Fitting a nanobody to a Roadblock/LAMTOR2 domain protein

How does a binder hold a surface that is greasy in one place and positively charged right beside it? That is the problem posed by this site on a Roadblock/LAMTOR2 domain-containing protein from Rhodobacterales. Oily side chains need close-fitting, nonpolar partners, while the neighbouring charges call for opposite charges within reach. The binder is a nanobody, a single antibody domain that makes most of its contacts through three loops, CDR1 to CDR3. Everything below, structures and outcomes alike, is computed; nothing has been measured.

Target sequence: MVVDELNTLRDSVSGCQMVAFADLSAHMILVTDSKTSHPREVLDDLCDEAATLLGRRGVPALGETPSNTAVWATQASLRVFLRAPGEPNDVLCCVCAPNVNVGRLVAKASACLDRISNG

Starting nanobody: QVQLQESGGGLVQAGGSLRLSCAVSGSSFRILAMGWYRQAPGKQREFVASIDDEGETLYRDSVKGRFTISRDNAKNTVYLQMNSLKPEDTAVYYCNAFVAYGDGILSLGMYWGQGTQVTVSS

The two are predicted to dock like this:
Amino acid sequence: MVVDELNTLRDSVSGCQMVAFADLSAHMILVTDSKTSHPREVLDDLCDEAATLLGRRGVPALGETPSNTAVWATQASLRVFLRAPGEPNDVLCCVCAPNVNVGRLVAKASACLDRISNG
Amino acid sequence: QVQLQESGGGLVQAGGSLRLSCAVSGSSFRILAMGWYRQAPGKQREFVASIDDEGETLYRDSVKGRFTISRDNAKNTVYLQMNSLKPEDTAVYYCNAFVAYGDGILSLGMYWGQGTQVTVSS
Repeated sequence: MVVDELNTLRDSVSGCQMVAFADLSAHMILVTDSKTSHPREVLDDLCDEAATLLGRRGVPALGETPSNTAVWATQASLRVFLRAPGEPNDVLCCVCAPNVNVGRLVAKASACLDRISNG
Repeated sequence: QVQLQESGGGLVQAGGSLRLSCAVSGSSFRILAMGWYRQAPGKQREFVASIDDEGETLYRDSVKGRFTISRDNAKNTVYLQMNSLKPEDTAVYYCNAFVAYGDGILSLGMYWGQGTQVTVSS
């Protein structure tokens, strides 16, 4: 189940508070981890942020583009958005404490996103 | 500019071994994590292995015990040692890297190499 994959990701990274999977073509969060309870407006704002941040990063290069990731940091949170390499409208959203280990987060999130998008 | 270059692919008999390398070049970045993906003809790209900046590894179940990812931080290079190769491992193997620029981690980039072919014959 997608929810199980999101729960596993959240629990595997100290400081990760919420994980959500979005479809940018539908402009909505499709599923969240099971410990997250947010009003629809909060989820829609998160999806808008993902679309805004990821859509501002396209730079063509030999190999591939760095625009498949975005980060937004505040004093209260660090948010990371990853676009699936094989399905550009599939986006994984991670909301974390500001001191999260970002390398650990992106490594595990990338593997999670691959399992979800290929399913 | 960050650039990734894979090497070490080739043709090998089933049961054999290969070692892939991926060197990251460029200036003024810190590598947060590196990994390997593969894509067989007619299939989507799939995760193989990753290693973070503290050395924690993650493997696709079908390669666990046969493949080992490692990194040499001094050379900004990641390796994939592939043992007990099977015809099902035939694919183009891509490395990727997540990097941070500037102060902190507010500038995050993800980069892919061009791929190296691995072919495992019966």

Residues are numbered sequentially along each chain as shown, not by an antibody scheme. The target offers a helix carrying Val102, Arg104, Val106, Ala107, Lys108, Ser110, Ala111 and Asp114, next to strands carrying Thr69, Val71 and Leu82. In the starting model, the binder's Asp52, Glu54 and Glu56 (CDR2) form salt bridges with target Arg104, and Glu56 also reaches Lys108. Binder Leu32 (CDR1) and Phe98, Ile105 and Leu108 (CDR3) cover the greasy part. Framework residues Tyr37, Arg45 and Phe47 hold the far end of the helix. Each trial is compared with the working design, meaning the best so far.

1. Tighter or looser binding after p.Leu106Val? Leu106 sits in CDR3 and only grazes target Val71. Neither, really: binding is predicted to stay about level, and the working design is unchanged. Val106 grazes Val71 just as lightly, while binder Ala33 loses its contact with target Ala107. The likely reason is that one small greasy side chain has replaced another where little contact was at stake.

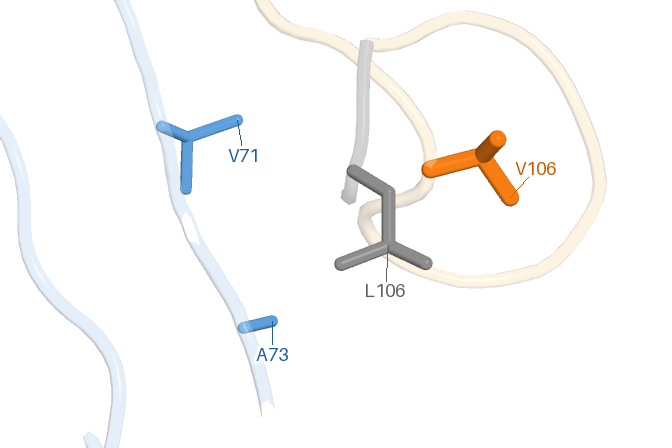
Close-up of p.Leu106Val near target Val71 and Ala73, with the old side chain in gray, the new one in orange and the target's residues in blue. Dashes in these pictures mark polar contacts in a single prediction; the text counts only contacts that most of the models share.

2. Does the p.Leu106Asp variant bind the target less well than the working design? The same CDR3 position is in play, with its light touch on Val71. Yes, far less well, by prediction, so Leu106 stays. The model of this variant is too uncertain for its contacts to be read. A charged side chain gives Val71 no greasy partner, which may be part of the cost, though so light a contact hardly explains so large a drop.

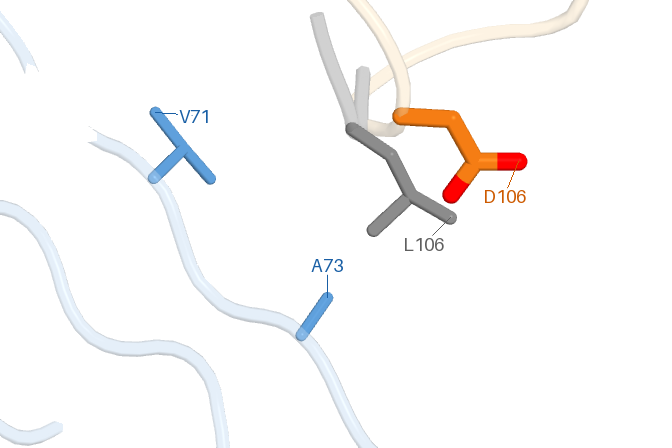
Close-up of p.Leu106Asp, with target Val71 and Ala73.

3. Assume p.Leu106Pro were introduced. Is binding to the target predicted to drop? Leu106 still does no more than graze Val71. Yes, it is predicted to drop, and the substitution is not kept. Pro106 touches Val71 as lightly as before, but the neighbouring Ile105 loses its hold on target Val102. Proline's ring restricts the backbone, so the loop may no longer present Ile105 as well.

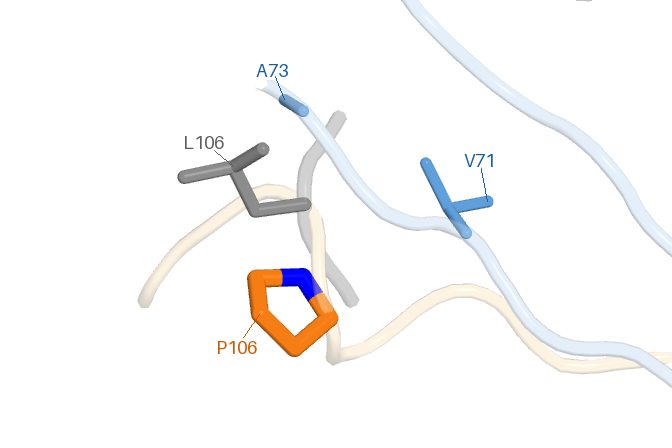
Close-up of p.Leu106Pro, with target Val71 and Ala73.

4. I would be grateful to learn whether the p.Leu32Tyr variant is expected to keep, gain or lose binding to the target. Leu32, in CDR1, rests against target Val102. It is likely to lose binding, and by a wide margin, so Leu32 remains. No trustworthy placement of the variant emerges, so the new contacts are unknown. Tyrosine is bulkier than leucine and carries a polar hydroxyl, and the space beside Val102 may not suit it.

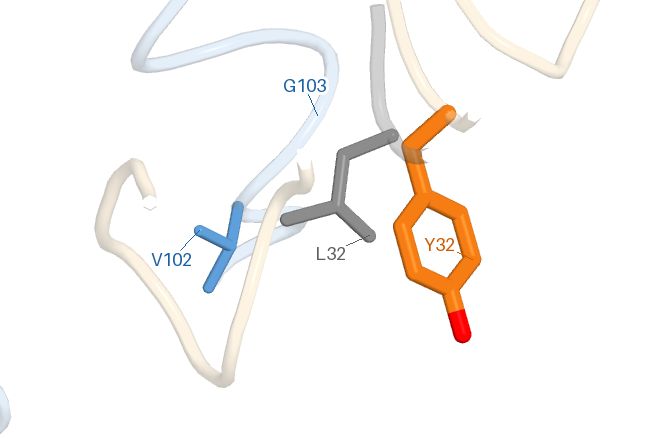
Close-up of p.Leu32Tyr, laid onto the earlier design's pose, with target Val102 and Gly103.

5. Tighter or looser binding after p.Asp52Glu/p.Phe98Leu? Asp52 (CDR2) pairs with target Arg104, and Phe98 (CDR3) nestles among Thr69, Val106 and Ser110. Much looser, according to the prediction, and neither substitution is carried forward. The predicted complex is too unsure to show what replaces those contacts. Glutamate keeps the negative charge on a longer side chain, while leucine gives up the aromatic ring; the pair cannot show which change costs more.

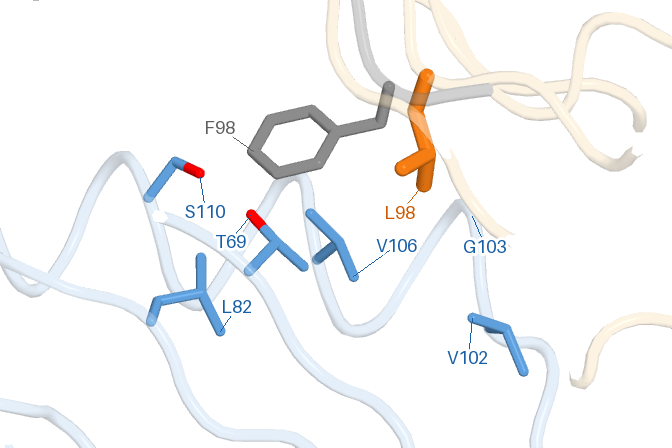
Close-up of p.Phe98Leu, with target Thr69, Leu82, Val102, Gly103, Val106 and Ser110.

6. Does the p.Gly104Ser variant bind the target less well than the working design? Gly104 lies in CDR3 and makes no steady contact with the target. No, it is predicted to bind better, and Ser104 joins the working design. Ser104 does not touch the target steadily either. The change appears next door: Leu106 now sits firmly against Val71, while Leu108 gives up its packing against Thr69 but keeps its backbone hydrogen bond there. Serine has a side chain where glycine has none, so the effect may come through the loop's shape.

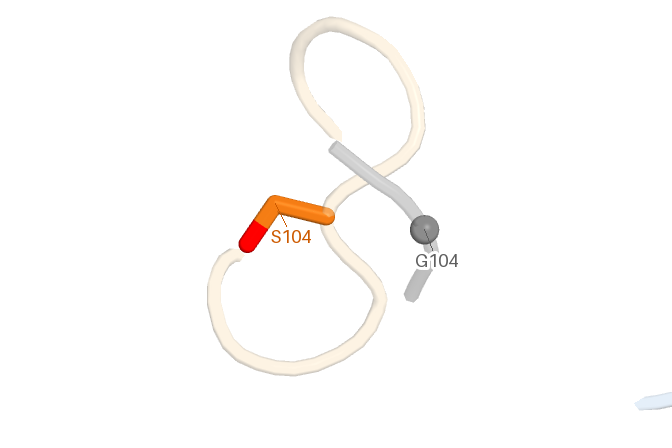
Close-up of p.Gly104Ser, where no target residue is close enough to be drawn.

7. Assume p.Ser50Lys/p.Asp53Tyr were introduced, now alongside Ser104. Is binding to the target predicted to drop? Both positions are in CDR2: Ser50 brushes target Ala107, and Asp53 brushes Asn101 and Gly103. Yes, a large drop is predicted, and the working design stands. The variant's contacts cannot be read with any confidence. Lysine adds a positive charge near a target surface that already carries Arg104 and Lys108, and tyrosine removes a negative one, so either change, or both, could be to blame.

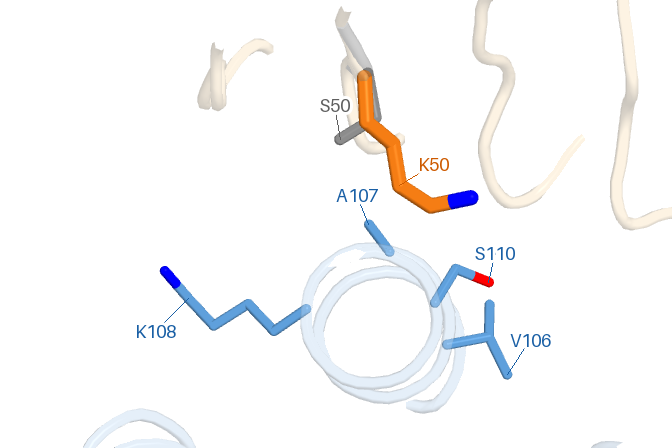
Close-up of p.Ser50Lys, laid onto the earlier design's pose, with target Val106, Ala107, Lys108 and Ser110.

8. I would be grateful to learn whether the p.Leu106Asp variant, now tried with Ser104 in place, is expected to keep, gain or lose binding to the target. Leu106 has more to lose here, since it now sits firmly against Val71. It is likely to lose binding, so Leu106 is retained. Asp106 merely skims Val71, and Phe98 lets go of Thr69. The plain reading is that a charged group is a poor substitute for leucine against a greasy valine.

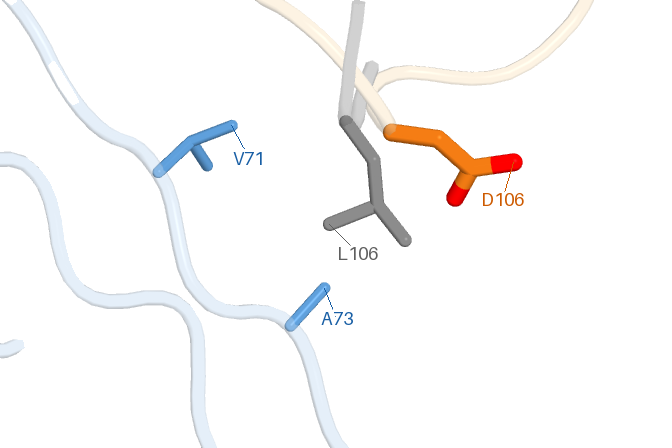
Close-up of p.Leu106Asp in the design carrying Ser104, with target Val71 and Ala73.

9. Tighter or looser binding after p.Asp53Val? Asp53 makes only light contact with target Asn101 and Gly103. Much looser, the prediction says, and Asp53 stays. The modelled complex is again too doubtful to read. Valine, like the tyrosine tried here earlier, lacks aspartate's negative charge, which may matter beside a positively charged stretch of target; the slight contacts alone do not account for so large a loss.

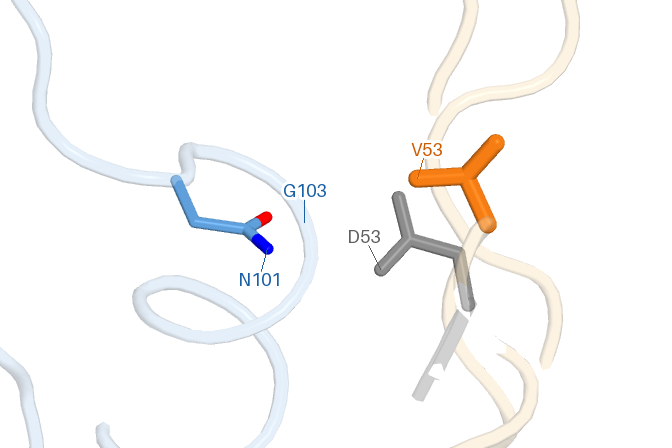
Close-up of p.Asp53Val, with target Asn101 and Gly103.

10. Does the p.Leu32Phe/p.Glu54Leu variant bind the target less well than the working design? Leu32 covers Val102, while Glu54 hydrogen-bonds to Asn101 and forms a salt bridge with Arg104. Yes, far less well in the prediction, and both original residues remain. No dependable contacts can be given for the variant. Leucine at 54 cannot pair with Arg104, and phenylalanine at 32 is bulkier than leucine, but the two effects are not separated.

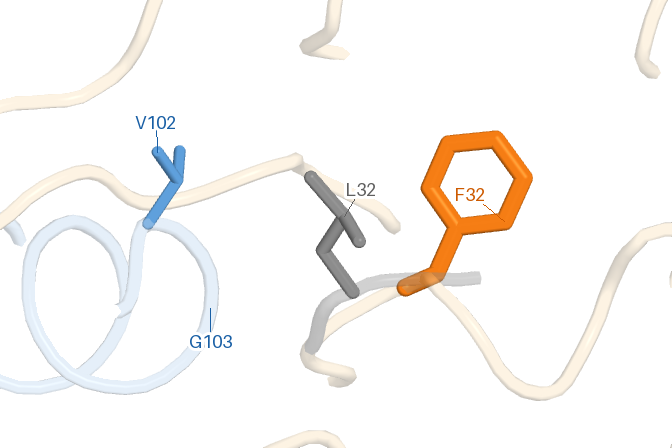
Close-up of p.Leu32Phe, laid onto the earlier design's pose, with target Val102 and Gly103.

11. Assume p.Phe98Ile were introduced. Is binding to the target predicted to drop? Phe98 is surrounded by target Thr69, Leu82, Val106 and Ser110. Yes, steeply, and Phe98 is kept. The placement of the variant is too uncertain to list its contacts. Isoleucine is greasy but smaller and not aromatic, so it probably cannot fill the space that phenylalanine does. Here the substitution stands alone, so the loss belongs to this position.

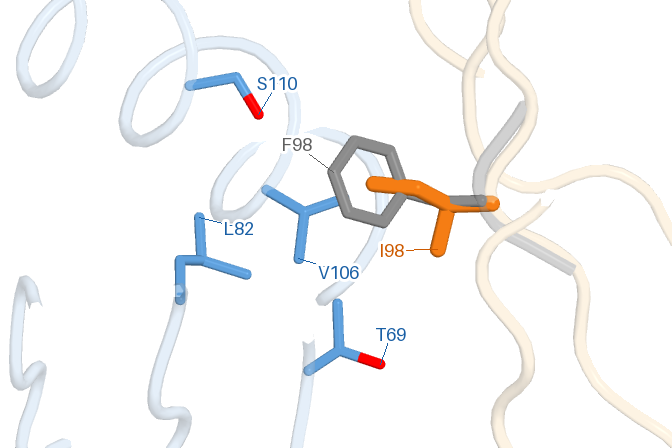
Close-up of p.Phe98Ile, laid onto the earlier design's pose, with target Thr69, Leu82, Val106 and Ser110.

12. I would be grateful to learn whether the p.Ala33His/p.Asp52Tyr variant is expected to keep, gain or lose binding to the target. Ala33 (CDR1) lies against target Ala107, and Asp52 holds Arg104 through a salt bridge. It is likely to lose a great deal of binding, and the working design does not change. Its contacts cannot be trusted enough to describe. Tyrosine lacks the charge that pairs with Arg104, and histidine is much larger than alanine; either could be responsible.

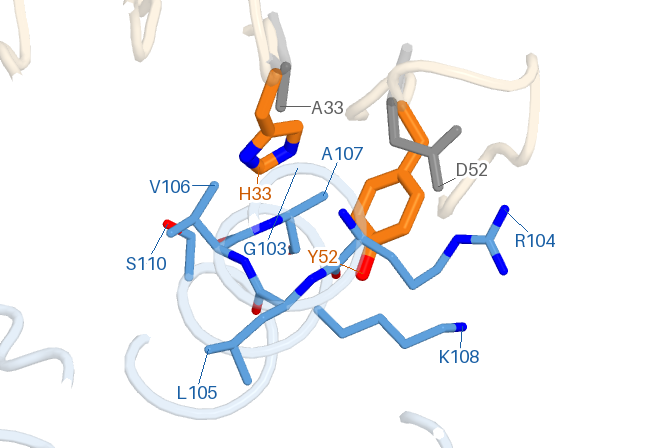
Close-up of p.Ala33His/p.Asp52Tyr, laid onto the earlier design's pose, with target residues from Gly103 to Lys108 and Ser110.

13. Tighter or looser binding after p.Leu108Tyr/p.Met110Leu? Both residues are in CDR3. Leu108 lies on Val71 and makes a backbone hydrogen bond to Thr69; Met110 covers Asn68. Looser, by prediction, so neither is adopted. Tyr108 reaches Val71 and Val102, but the backbone bond to Thr69 is gone, and Leu110 has only a faint contact with Thr69. Leu32 loses Val102, and Ala33 trades Ala107 for Gly103. The larger tyrosine may crowd its neighbours, though the pair leaves the blame shared.

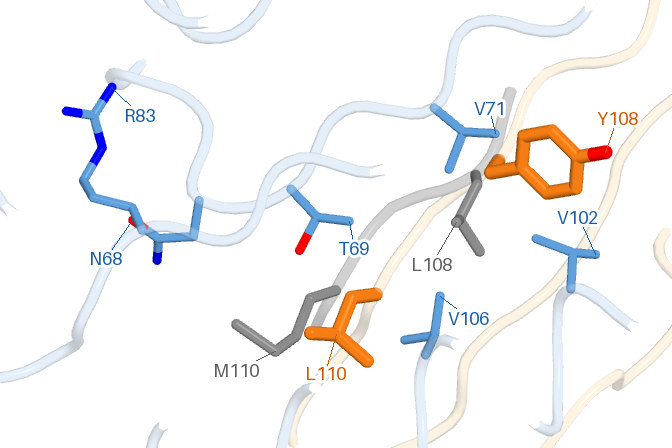
Close-up of p.Leu108Tyr/p.Met110Leu, with target Asn68, Thr69, Val71, Arg83, Val102 and Val106.

14. Does the p.Asp52Glu/p.Leu108Phe variant bind the target less well than the working design? Asp52 pairs with Arg104, and Leu108 has its place on Val71 and its backbone bond to Thr69. Yes, far less well, the prediction suggests, and both are dropped. The binder settles differently on the target. Glu52 now pairs with Lys108 instead of Arg104, and Phe108 gathers Val71, Val102, Gly103 and Val106 but loses the bond to Thr69. Ala33, Glu56 and Ile105 also lose contacts. Phenylalanine's bulk may push the loop aside, though glutamate's extra length could contribute.

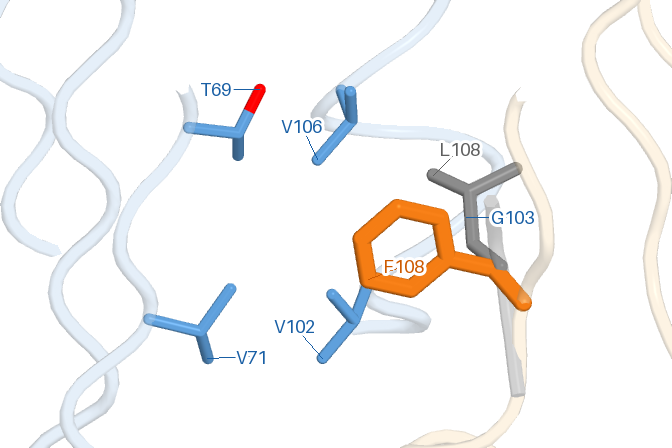
Close-up of p.Leu108Phe, with the old binder laid onto the new pose and target Thr69, Val71, Val102, Gly103 and Val106.

15. Assume p.Leu108Met were introduced. Is binding to the target predicted to drop? Leu108 has the same two anchors, Val71 and Thr69. Yes, a drop is predicted, and Leu108 stays. Met108 only skims Val102, with both anchors lost; Leu32 and Ala33 also lose their contacts with Val102 and Ala107. Methionine is greasy too, so polarity is not the issue; its longer, differently shaped side chain may simply fit less well.

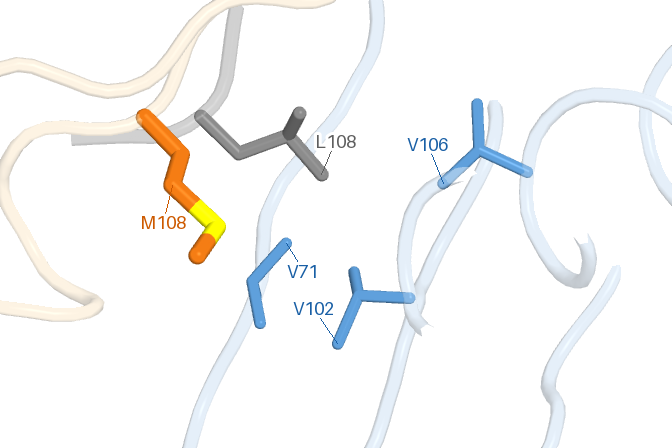
Close-up of p.Leu108Met, with target Val71, Val102 and Val106.

16. I would be grateful to learn whether the p.Leu32Arg variant is expected to keep, gain or lose binding to the target. Leu32 is the CDR1 residue that covers Val102. It is likely to lose binding heavily, and Leu32 is retained. The model gives no reliable picture of where Arg32 goes. Arginine is both larger and positively charged, a poor match for a greasy valine with Arg104 close by in the helix.

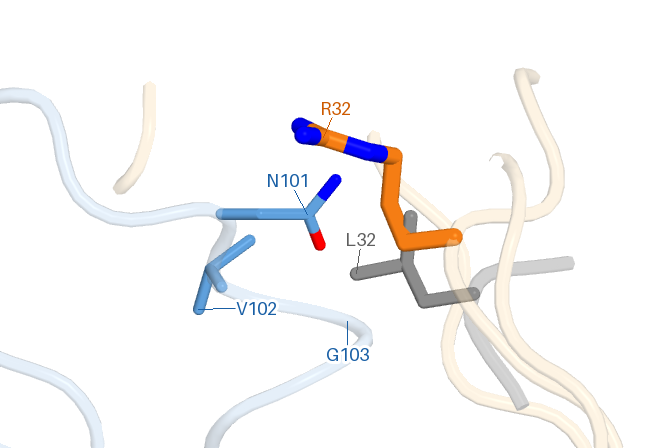
Close-up of p.Leu32Arg, with target Asn101, Val102 and Gly103.

17. Tighter or looser binding after p.Ala100Val/p.Leu106Asp? Ala100, in CDR3, has no steady contact with the target, while Leu106 lies against Val71. Tighter, according to the prediction, and both substitutions enter the working design. Val100 still makes no steady contact and Asp106 only skims Val71, but Ile105 now covers Val71 as well. That may make up for the lost leucine. Asp106 alone, in this same background, was predicted to weaken binding, so the gain depends on Val100 being present; whether Val100 would do as well without Asp106 is untested.

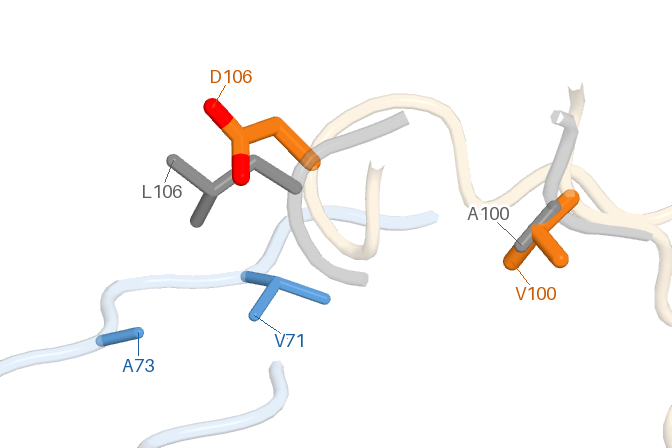
Close-up of p.Ala100Val/p.Leu106Asp, with target Val71 and Ala73.

The best design overall is therefore the starting nanobody with p.Ala100Val/p.Gly104Ser/p.Leu106Asp. It is predicted to bind far better than the start, and its modelled interface earns moderate confidence.

Best design: QVQLQESGGGLVQAGGSLRLSCAVSGSSFRILAMGWYRQAPGKQREFVASIDDEGETLYRDSVKGRFTISRDNAKNTVYLQMNSLKPEDTAVYYCNAFVVYGDSIDSLGMYWGQGTQVTVSS

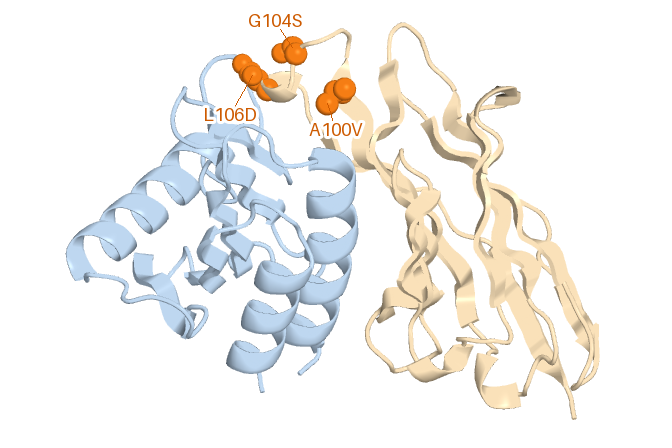
The whole final complex, with the target in pale blue, the binder in pale orange and the side chains that differ from the start as orange spheres.

What does this target want from a binder? The predictions favor negative charge in CDR2, facing Arg104 and Lys108. Asp52, Glu54 and Glu56 supply it through salt bridges, and Asp53 appears to matter despite its light contacts, since both uncharged replacements there come with large predicted losses. At 52, even glutamate appears only in losing pairs, so aspartate is the safer choice, though its own share is not isolated.

The greasy patch favors side chains of the right size, not simply more grease. Position 98 wants phenylalanine, position 32 wants leucine rather than anything bulkier or charged, and position 108 wants leucine, since every replacement tried there loses the backbone bond to Thr69. Small Ala33 is best left alone, with the caution that it was only tested in a pair.

Position 106 depends on its surroundings: valine is tolerated, proline is not, and aspartate is favored only with Val100 and Ser104 present. Positions 100 and 104 show that residues without steady target contact can still matter, probably by shaping the loop that carries Ile105 and Leu106. The framework contacts of Tyr37, Arg45 and Phe47 with the far end of the helix persist in the best design but were never tested. What to avoid, then, is bulk beside Val102, loss of negative charge near Arg104, and any change at 98 or 108 made only because the new residue is also greasy.